Biochemist: The target is a DUF3037 domain-containing protein from Bacteroidota, possibly just one domain of it: MQGKHLFEYSIIRYVPKVERGEAINLGIIMFCKELGYLKLKYKLDKVRLRAFHCDADIDNLEMHLRSFELVSIGDETAFGIASLEQTFRFRWLASKRSTILQTSEIHPGFCDDPDEMLAHLFKELVDC

The starting binder is a nanobody, numbered sequentially along its chain: QVQLQESGGGLVQAGSSLRLACAATGSDIEFFAMGWYRQAPGKQRGMVAIILTNGDPGYADSVKGRFTISRDNAKNTVYLQMNSLKPEDTATYYCHAVNDDDAPFYIGEYGYWGQGTQVTVSS

In silico complex, binder last:
Amino acid sequence: MQGKHLFEYSIIRYVPKVERGEAINLGIIMFCKELGYLKLKYKLDKVRLRAFHCDADIDNLEMHLRSFELVSIGDETAFGIASLEQTFRFRWLASKRSTILQTSEIHPGFCDDPDEMLAHLFKELVDC
Amino acid sequence: QVQLQESGGGLVQAGSSLRLACAATGSDIEFFAMGWYRQAPGKQRGMVAIILTNGDPGYADSVKGRFTISRDNAKNTVYLQMNSLKPEDTATYYCHAVNDDDAPFYIGEYGYWGQGTQVTVSS
């Protein structure tokens, strides 16, 4: 074990056409139950996205990601999934879907500081 | 274009059980996150239970361990089994559906609502 705290993460991917089998990484969802940590980090690079898929609807994609971000934060007074417990919200965020946003398998790891680990994963897996 | 019809409400004694059903028409619920909300007189509508498209359930703290949400996609119906009912569970119970592909609606009041069924629990 390389750190003090078990965490789990999933990669958020843009999949404009499932039948093409092409995906581009947009962000990371990271969960550390022990620390009450659930956070999403993403980047919408318009030039890169349009080069990947010329018809990319960036506004629609951002709308989906903003909703994911709100679910990650949570709000006990919200009506939907954002009002549920953190573990359930992470499982929903990381679940398989048939939409233009998809996620990778969940990967475990260990960290000392979850914010530093999230920044590291984002740099290695998403950022150029 | 989804229509929701609740049933199974009524007047019961404290400690009793009830099973609510929500029958959907117009679309297949297998693509919807389904939920039960309730509203007592003079209160705001509050979440009771949500069940995801994959069958994973979530509950408000006040009902955890007493209520069970389930879905039967073949019958296009969602259920709420309510055990050990208390007077504070008295409310109008509403069925709710929100499409999984409509991400902005995962966290709001958007989606489709039934007209409600009354549950009254006397002491």

Structural biologist: All structures and binding effects here are inferred by computation rather than observed.

Biochemist: Does L52V, in the binder's CDR2, reduce binding to the target?

Structural biologist: No, predicted binding holds. Leucine rests against F88 and W92, aromatic residues on a target helix, and the shorter valine still reaches both. With no clear gain, the starting design remains the baseline.

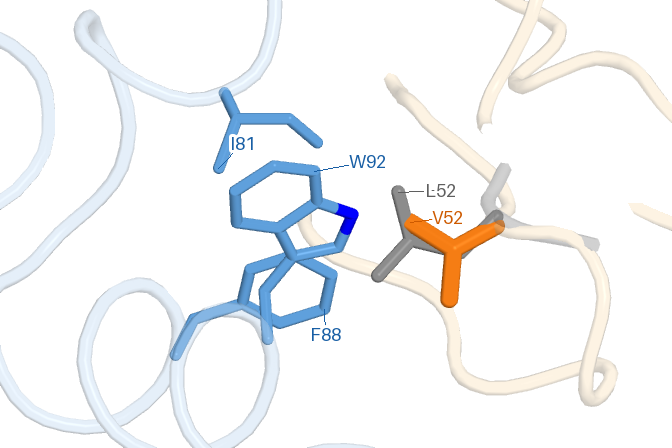
L52V near target I81, F88 and W92, with the old side chain gray, the new one orange and the target's residues blue. Dashes in these pictures mark polar contacts in a single prediction; a bond that most other predictions lack is treated as absent in the text.

Biochemist: Which direction does affinity move with P57I, also in CDR2?

Structural biologist: Nowhere much, by prediction. Proline and isoleucine both only graze target F88. Binder I107 picks up a contact with target A78, but the baseline stays.

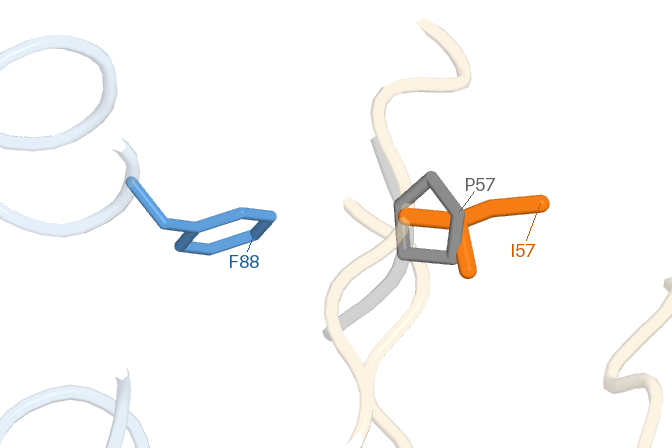
P57I beside target F88.

Biochemist: Assess whether I50D+A103G+P104Y, spanning CDR2 and CDR3, damages binding.

Structural biologist: It does; predicted binding suffers, and the variant cannot be placed reliably on the target. In the baseline, binder I50 lies against target G80, I81 and L84, A103 brushes target S67, and P104 meets target M63. Putting a charged aspartate on that nonpolar patch is a plausible cause, though this step cannot separate the three changes.

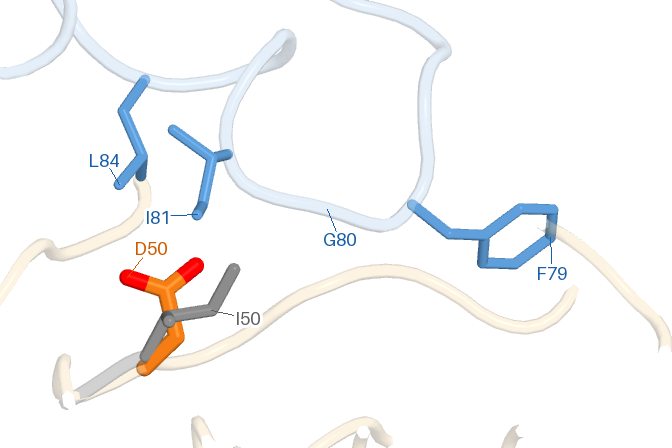
I50D near target F79, G80, I81 and L84, with the variant laid onto the baseline pose.

Biochemist: How does L52I look for binding?

Structural biologist: Unremarkable, with computed binding about unchanged. Isoleucine keeps the contact with target W92 but gives up F88. Like valine, it suggests that this position tolerates some variety in aliphatic shape. The baseline stands.

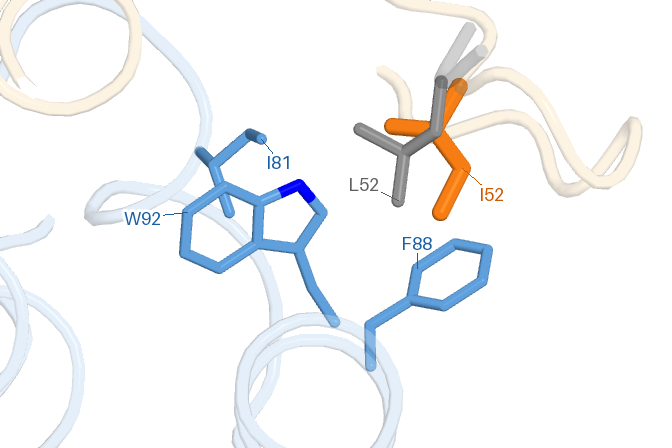
L52I among target I81, F88 and W92.

Biochemist: Can the P57K variant out-bind the baseline?

Structural biologist: No, the prediction is roughly a tie. Lysine skims target F88 just as proline does, so its charge appears to matter little here. A new contact between binder Y106 and target I81 brings no clear advantage, and we keep proline.

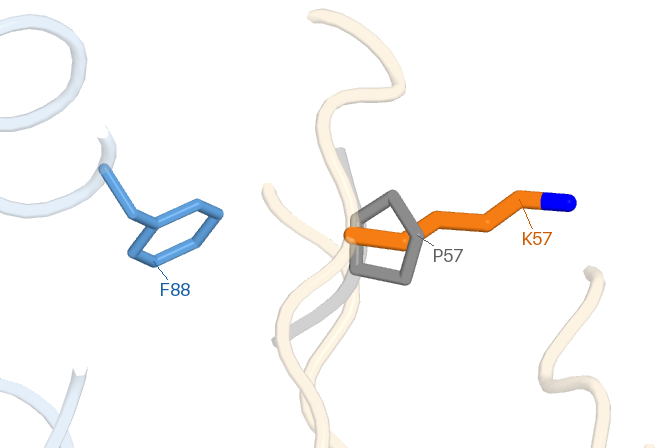
P57K next to target F88.

Biochemist: Does G58Y, at the next CDR2 position, reduce binding?

Structural biologist: Yes, it is predicted to, and no trustworthy pose emerges. The glycine lies just within reach of target L84 and F88. There may be too little room for a tyrosine ring, or the loop may need a small residue to hold its shape. Glycine stays.

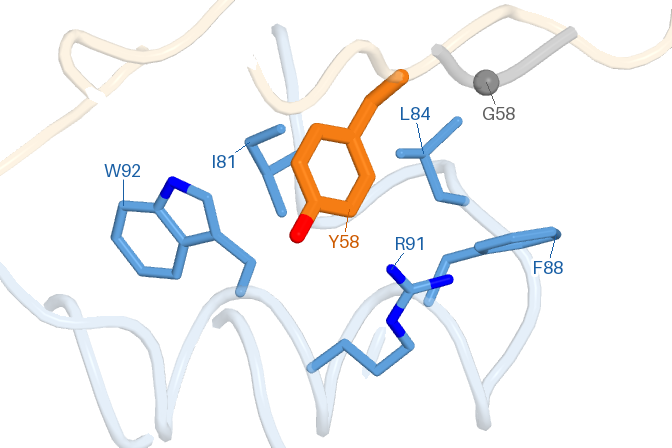
G58Y with target I81, L84, F88, R91 and W92.

Biochemist: Which way does affinity move with A103L+P104Y+G108E, all in CDR3?

Structural biologist: Upward in the prediction, and the binder shifts its pose. Where A103 only brushed target S67, leucine lies against target H64, F68 and T99. Y104 trades proline's contact with target M63 for a light touch on H64, and E108 rests on target F79, which glycine hardly reached.

Elsewhere, binder Y106 hydrogen-bonds to target S67 and binder K64 meets target E85, although binder D61 comes near the like-charged target E76. Longer side chains covering more surface may explain the gain, but no single change can claim it. This becomes the baseline.

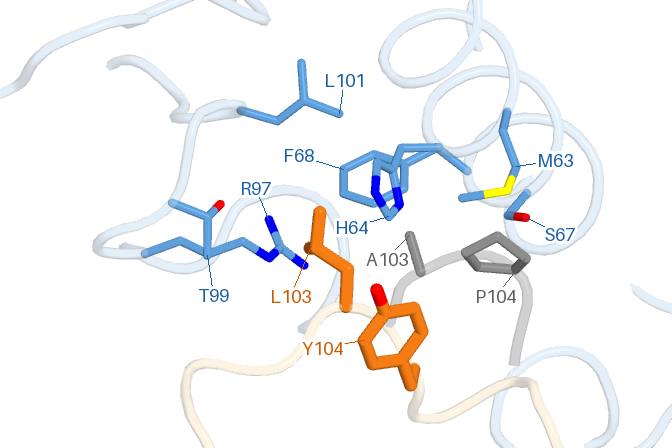
A103L and P104Y with target M63, H64, S67, F68, R97, T99 and L101.

Biochemist: Assess whether Y106L, in CDR3, damages binding.

Structural biologist: It doesn't; modelled binding improves. Tyrosine's contact and hydrogen bond with target S67 give way to leucine nestling against target I81 and W92, with a backbone-to-backbone hydrogen bond to I81. Leucine seems to suit that hydrophobic surface better.

The loop also rearranges: binder I107 gains target S67 and binder E109 gains target F79, while binder L103 leaves target H64 and F68, and binder F105 leaves target I81. Y106L joins the baseline.

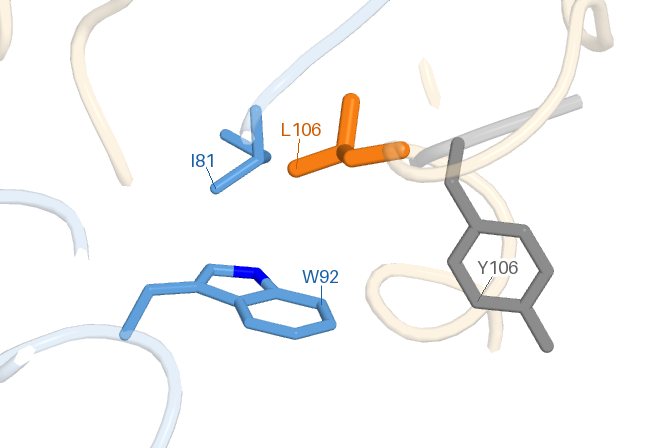
Y106L near target I81 and W92, with the old binder laid onto the new pose.

Biochemist: How does P57A+I107L+E108S look?

Structural biologist: Poor; predicted binding deteriorates sharply. In this baseline, binder P57 makes a backbone hydrogen bond to target R91, whereas alanine only skims target F88. Binder I107 sits against target S67, V71 and W92, but leucine merely grazes target F79. S108 leans on F79 more than glutamate does.

Binder Y59 also loses its backbone hydrogen bond with target E85. The gains apparently cannot offset losses in both loops, so the baseline is unchanged.

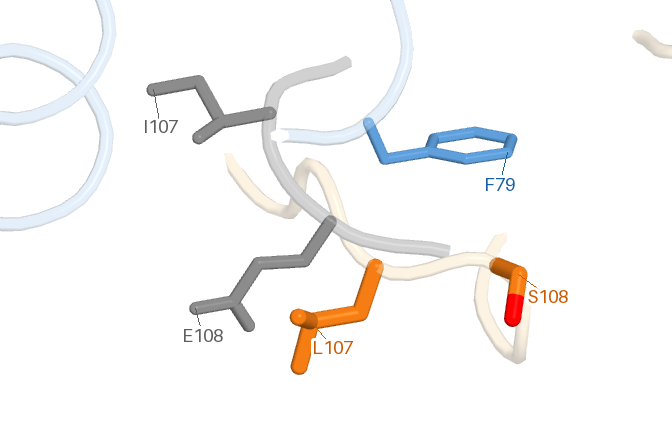
I107L and E108S near target F79, with the old binder laid onto the new pose.

Biochemist: Can T53S+F105R+I107S out-bind the baseline?

Structural biologist: Yes, it is predicted to. Binder positions 53, in CDR2, and 105, in CDR3, have no stable target contact before or after. S107 gives up isoleucine's hold on target S67, V71 and W92 and just brushes F79, so the changed residues' own contacts don't explain the gain.

Their neighbors might. Binder L103 gains target I81, and binder Y104 gains target W92 and a backbone hydrogen bond to S67. Binder L106 moves from target I81 and W92, losing its hydrogen bond, to S67, L70, V71 and A82. I infer that CDR3 settles into a better fit. All three changes carry forward.

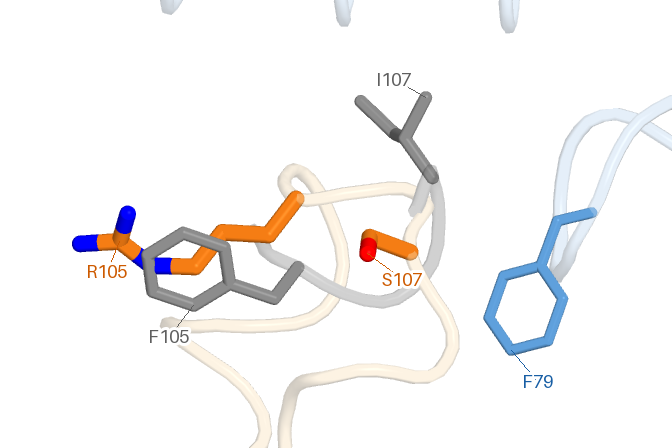
I107S and F105R with target F79, the old binder laid onto the new pose.

Biochemist: Does L106Y, restoring the original residue, reduce binding?

Structural biologist: Yes, heavily in the prediction. Leucine fits among the target's helical residues S67, L70, V71 and A82, while tyrosine keeps only A82 and adds G80. Binder I50 also loses target I81. The bulky ring probably cannot occupy leucine's site, so leucine stays.

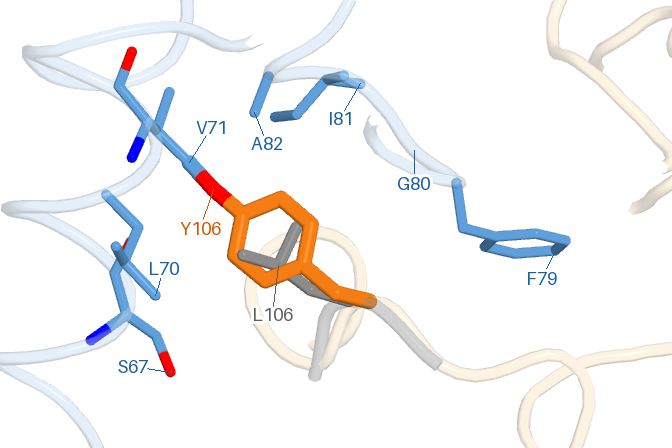
L106Y amid target S67, L70, V71, F79, G80, I81 and A82.

Biochemist: Which direction does affinity move with R105F+L106Y+E108S?

Structural biologist: Steeply downward, as computed. Unlike arginine, F105 reaches the target, at I81 and W92, and S108 keeps glutamate's contact with target F79. But Y106 retains only target L70 from leucine's site, binder L103 loses target I81, and binder P57 loses its bond to target R91. L106Y alone is costly enough that we learn little about the other two changes. The baseline holds.

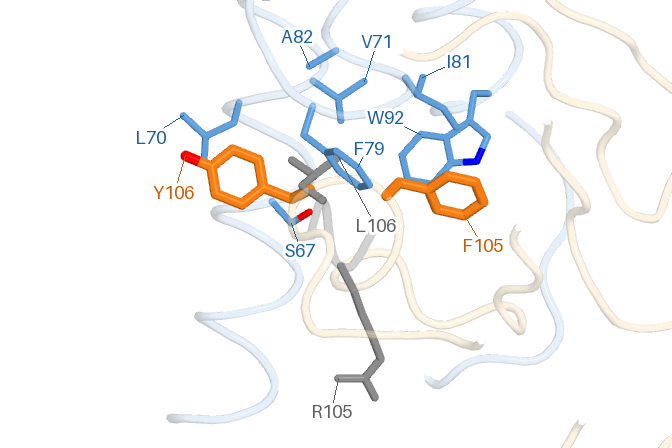
L106Y and R105F with target S67, L70, V71, F79, I81, A82 and W92.

Biochemist: Assess whether P57E+L103N+L106F damages binding.

Structural biologist: It does; predicted binding suffers badly. E57 lacks proline's backbone bond to target R91 and only grazes F88. The polar N103 keeps target W92 but loses I81. F106 leaves leucine's site for target I81 and W92, and binder Y104 loses its backbone bond to target S67. That fits a ring being awkward at 106, though any of the three could contribute. None is kept.

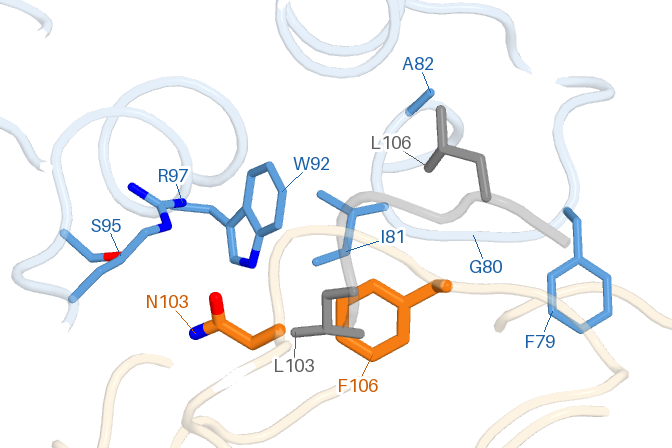
L106F and L103N with target F79, G80, I81, A82, W92, S95 and R97.

Biochemist: How does D56E, in CDR2, look for binding?

Structural biologist: Unremarkable; modelled binding is about level. Both acids form a salt bridge with target R91. The longer glutamate also lies against that arginine, and binder Y37 gains target G80, but binder P57 loses its backbone bond to R91. These may roughly cancel, and aspartate stays.

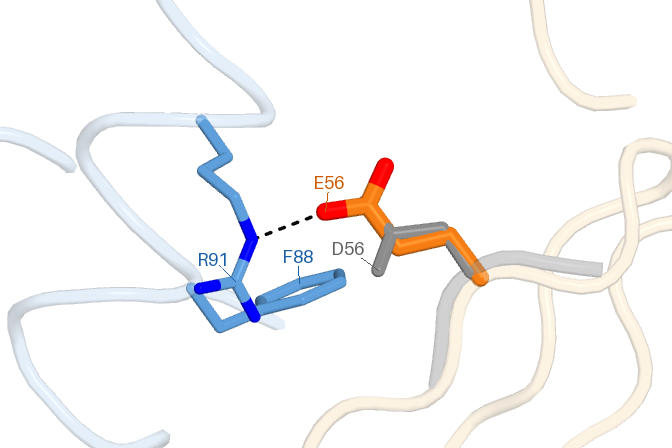
D56E near target F88 and R91.

Biochemist: Can the L52H variant out-bind the baseline?

Structural biologist: No, it is predicted to fall far short. Leucine presses against target F88 and W92, while histidine makes only glancing contact with target W92 and S95. Binder I50 loses target I81 as well. Since valine and isoleucine are tolerated in the starting design, the likely problem is a polar ring where an aliphatic group fits. We keep leucine.

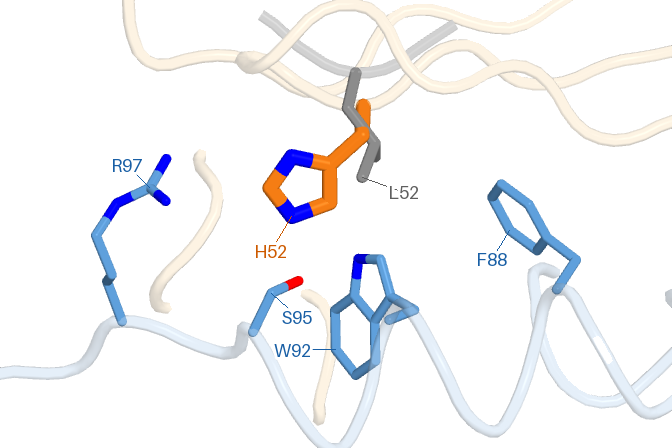
L52H with target F88, W92, S95 and R97.

Biochemist: Does G58A+Y104R+L106R reduce binding?

Structural biologist: Yes, the computed drop is large, and the pose shifts. A58 makes firmer contact with target F88 than glycine does. R104 preserves tyrosine's hydrogen bonds to target H64 and S67, but swaps its packing against H64, S67 and W92 for M63. R106 leaves leucine's site to form a salt bridge with target D75.

Binder F31 gains target K96, R97 and S98, while framework M47 loses target G80, I81 and L84. The new interactions seem a poor exchange for the hydrophobic ones, and the baseline stays.

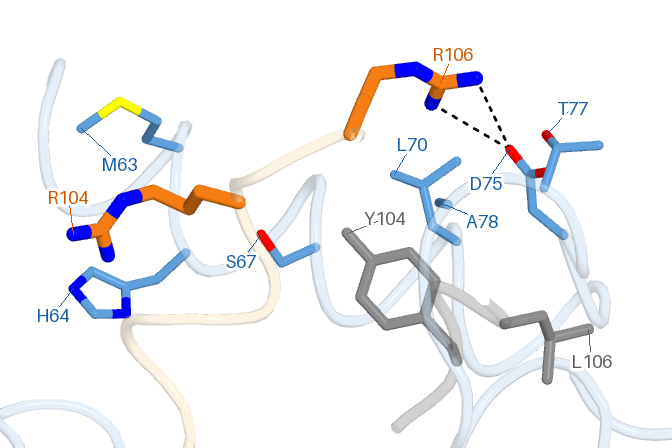
Y104R and L106R with target M63, H64, S67, L70, D75, T77 and A78, the old binder laid onto the new pose.

Biochemist: Which way does affinity move with L106V?

Structural biologist: Far downward, by prediction. Valine touches target F79 instead of S67, L70, V71 and A82. Binder I50 loses target I81, and binder Y104 loses its backbone bond to target S67. Being hydrophobic is apparently not enough: the shorter valine, branched close to the backbone, probably lacks leucine's reach.

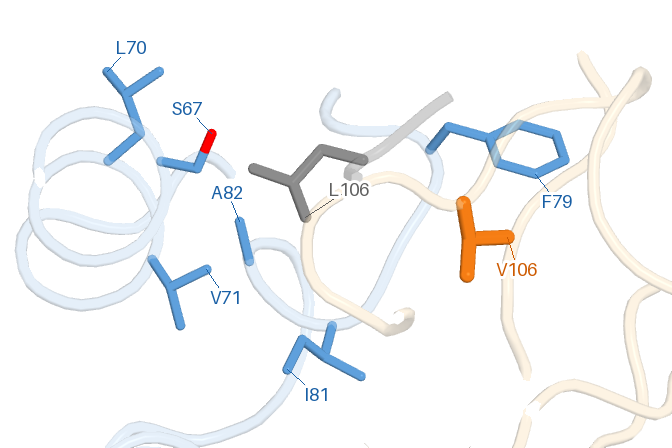
L106V among target S67, L70, V71, F79, I81 and A82.

Biochemist: Which design comes out best overall?

Structural biologist: The one carrying T53S+A103L+P104Y+F105R+Y106L+I107S+G108E, which has a confidently modelled interface and is predicted to bind far better than the start: QVQLQESGGGLVQAGSSLRLACAATGSDIEFFAMGWYRQAPGKQRGMVAIILSNGDPGYADSVKGRFTISRDNAKNTVYLQMNSLKPEDTATYYCHAVNDDDLYRLSEEYGYWGQGTQVTVSS

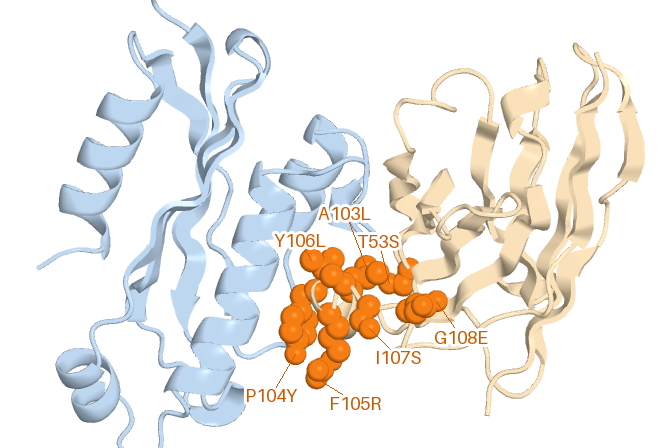
The whole final complex, with the target pale blue, the binder pale orange and side chains that differ from the start as orange spheres.

Biochemist: What does this target want from a binder?

Structural biologist: The predictions favor a closely fitted hydrophobic center. Binder M47, I50 and L52 together cover target G80, I81, L84, F88 and W92, and position 52 does best with an aliphatic side chain. Binder Y37, E108 and W113 surround target F79.

In CDR3, the clearest preference is leucine at 106, against target S67, L70, V71 and A82. Binder L103 on target I81 and W92, and Y104 on target H64, S67 and W92, complete that face, though neither is tested alone.

Among polar contacts, the favored design has an acid at 56 pairing with target R91, K64 pairing with target E85, and backbone hydrogen bonds from binder P57 and Y59 to R91 and E85 respectively.

The predictions argue against tyrosine or valine at 106, histidine at 52 and tyrosine at 58. More tentatively, since these come only in combinations, they disfavor phenylalanine or arginine at 106 and aspartate at 50.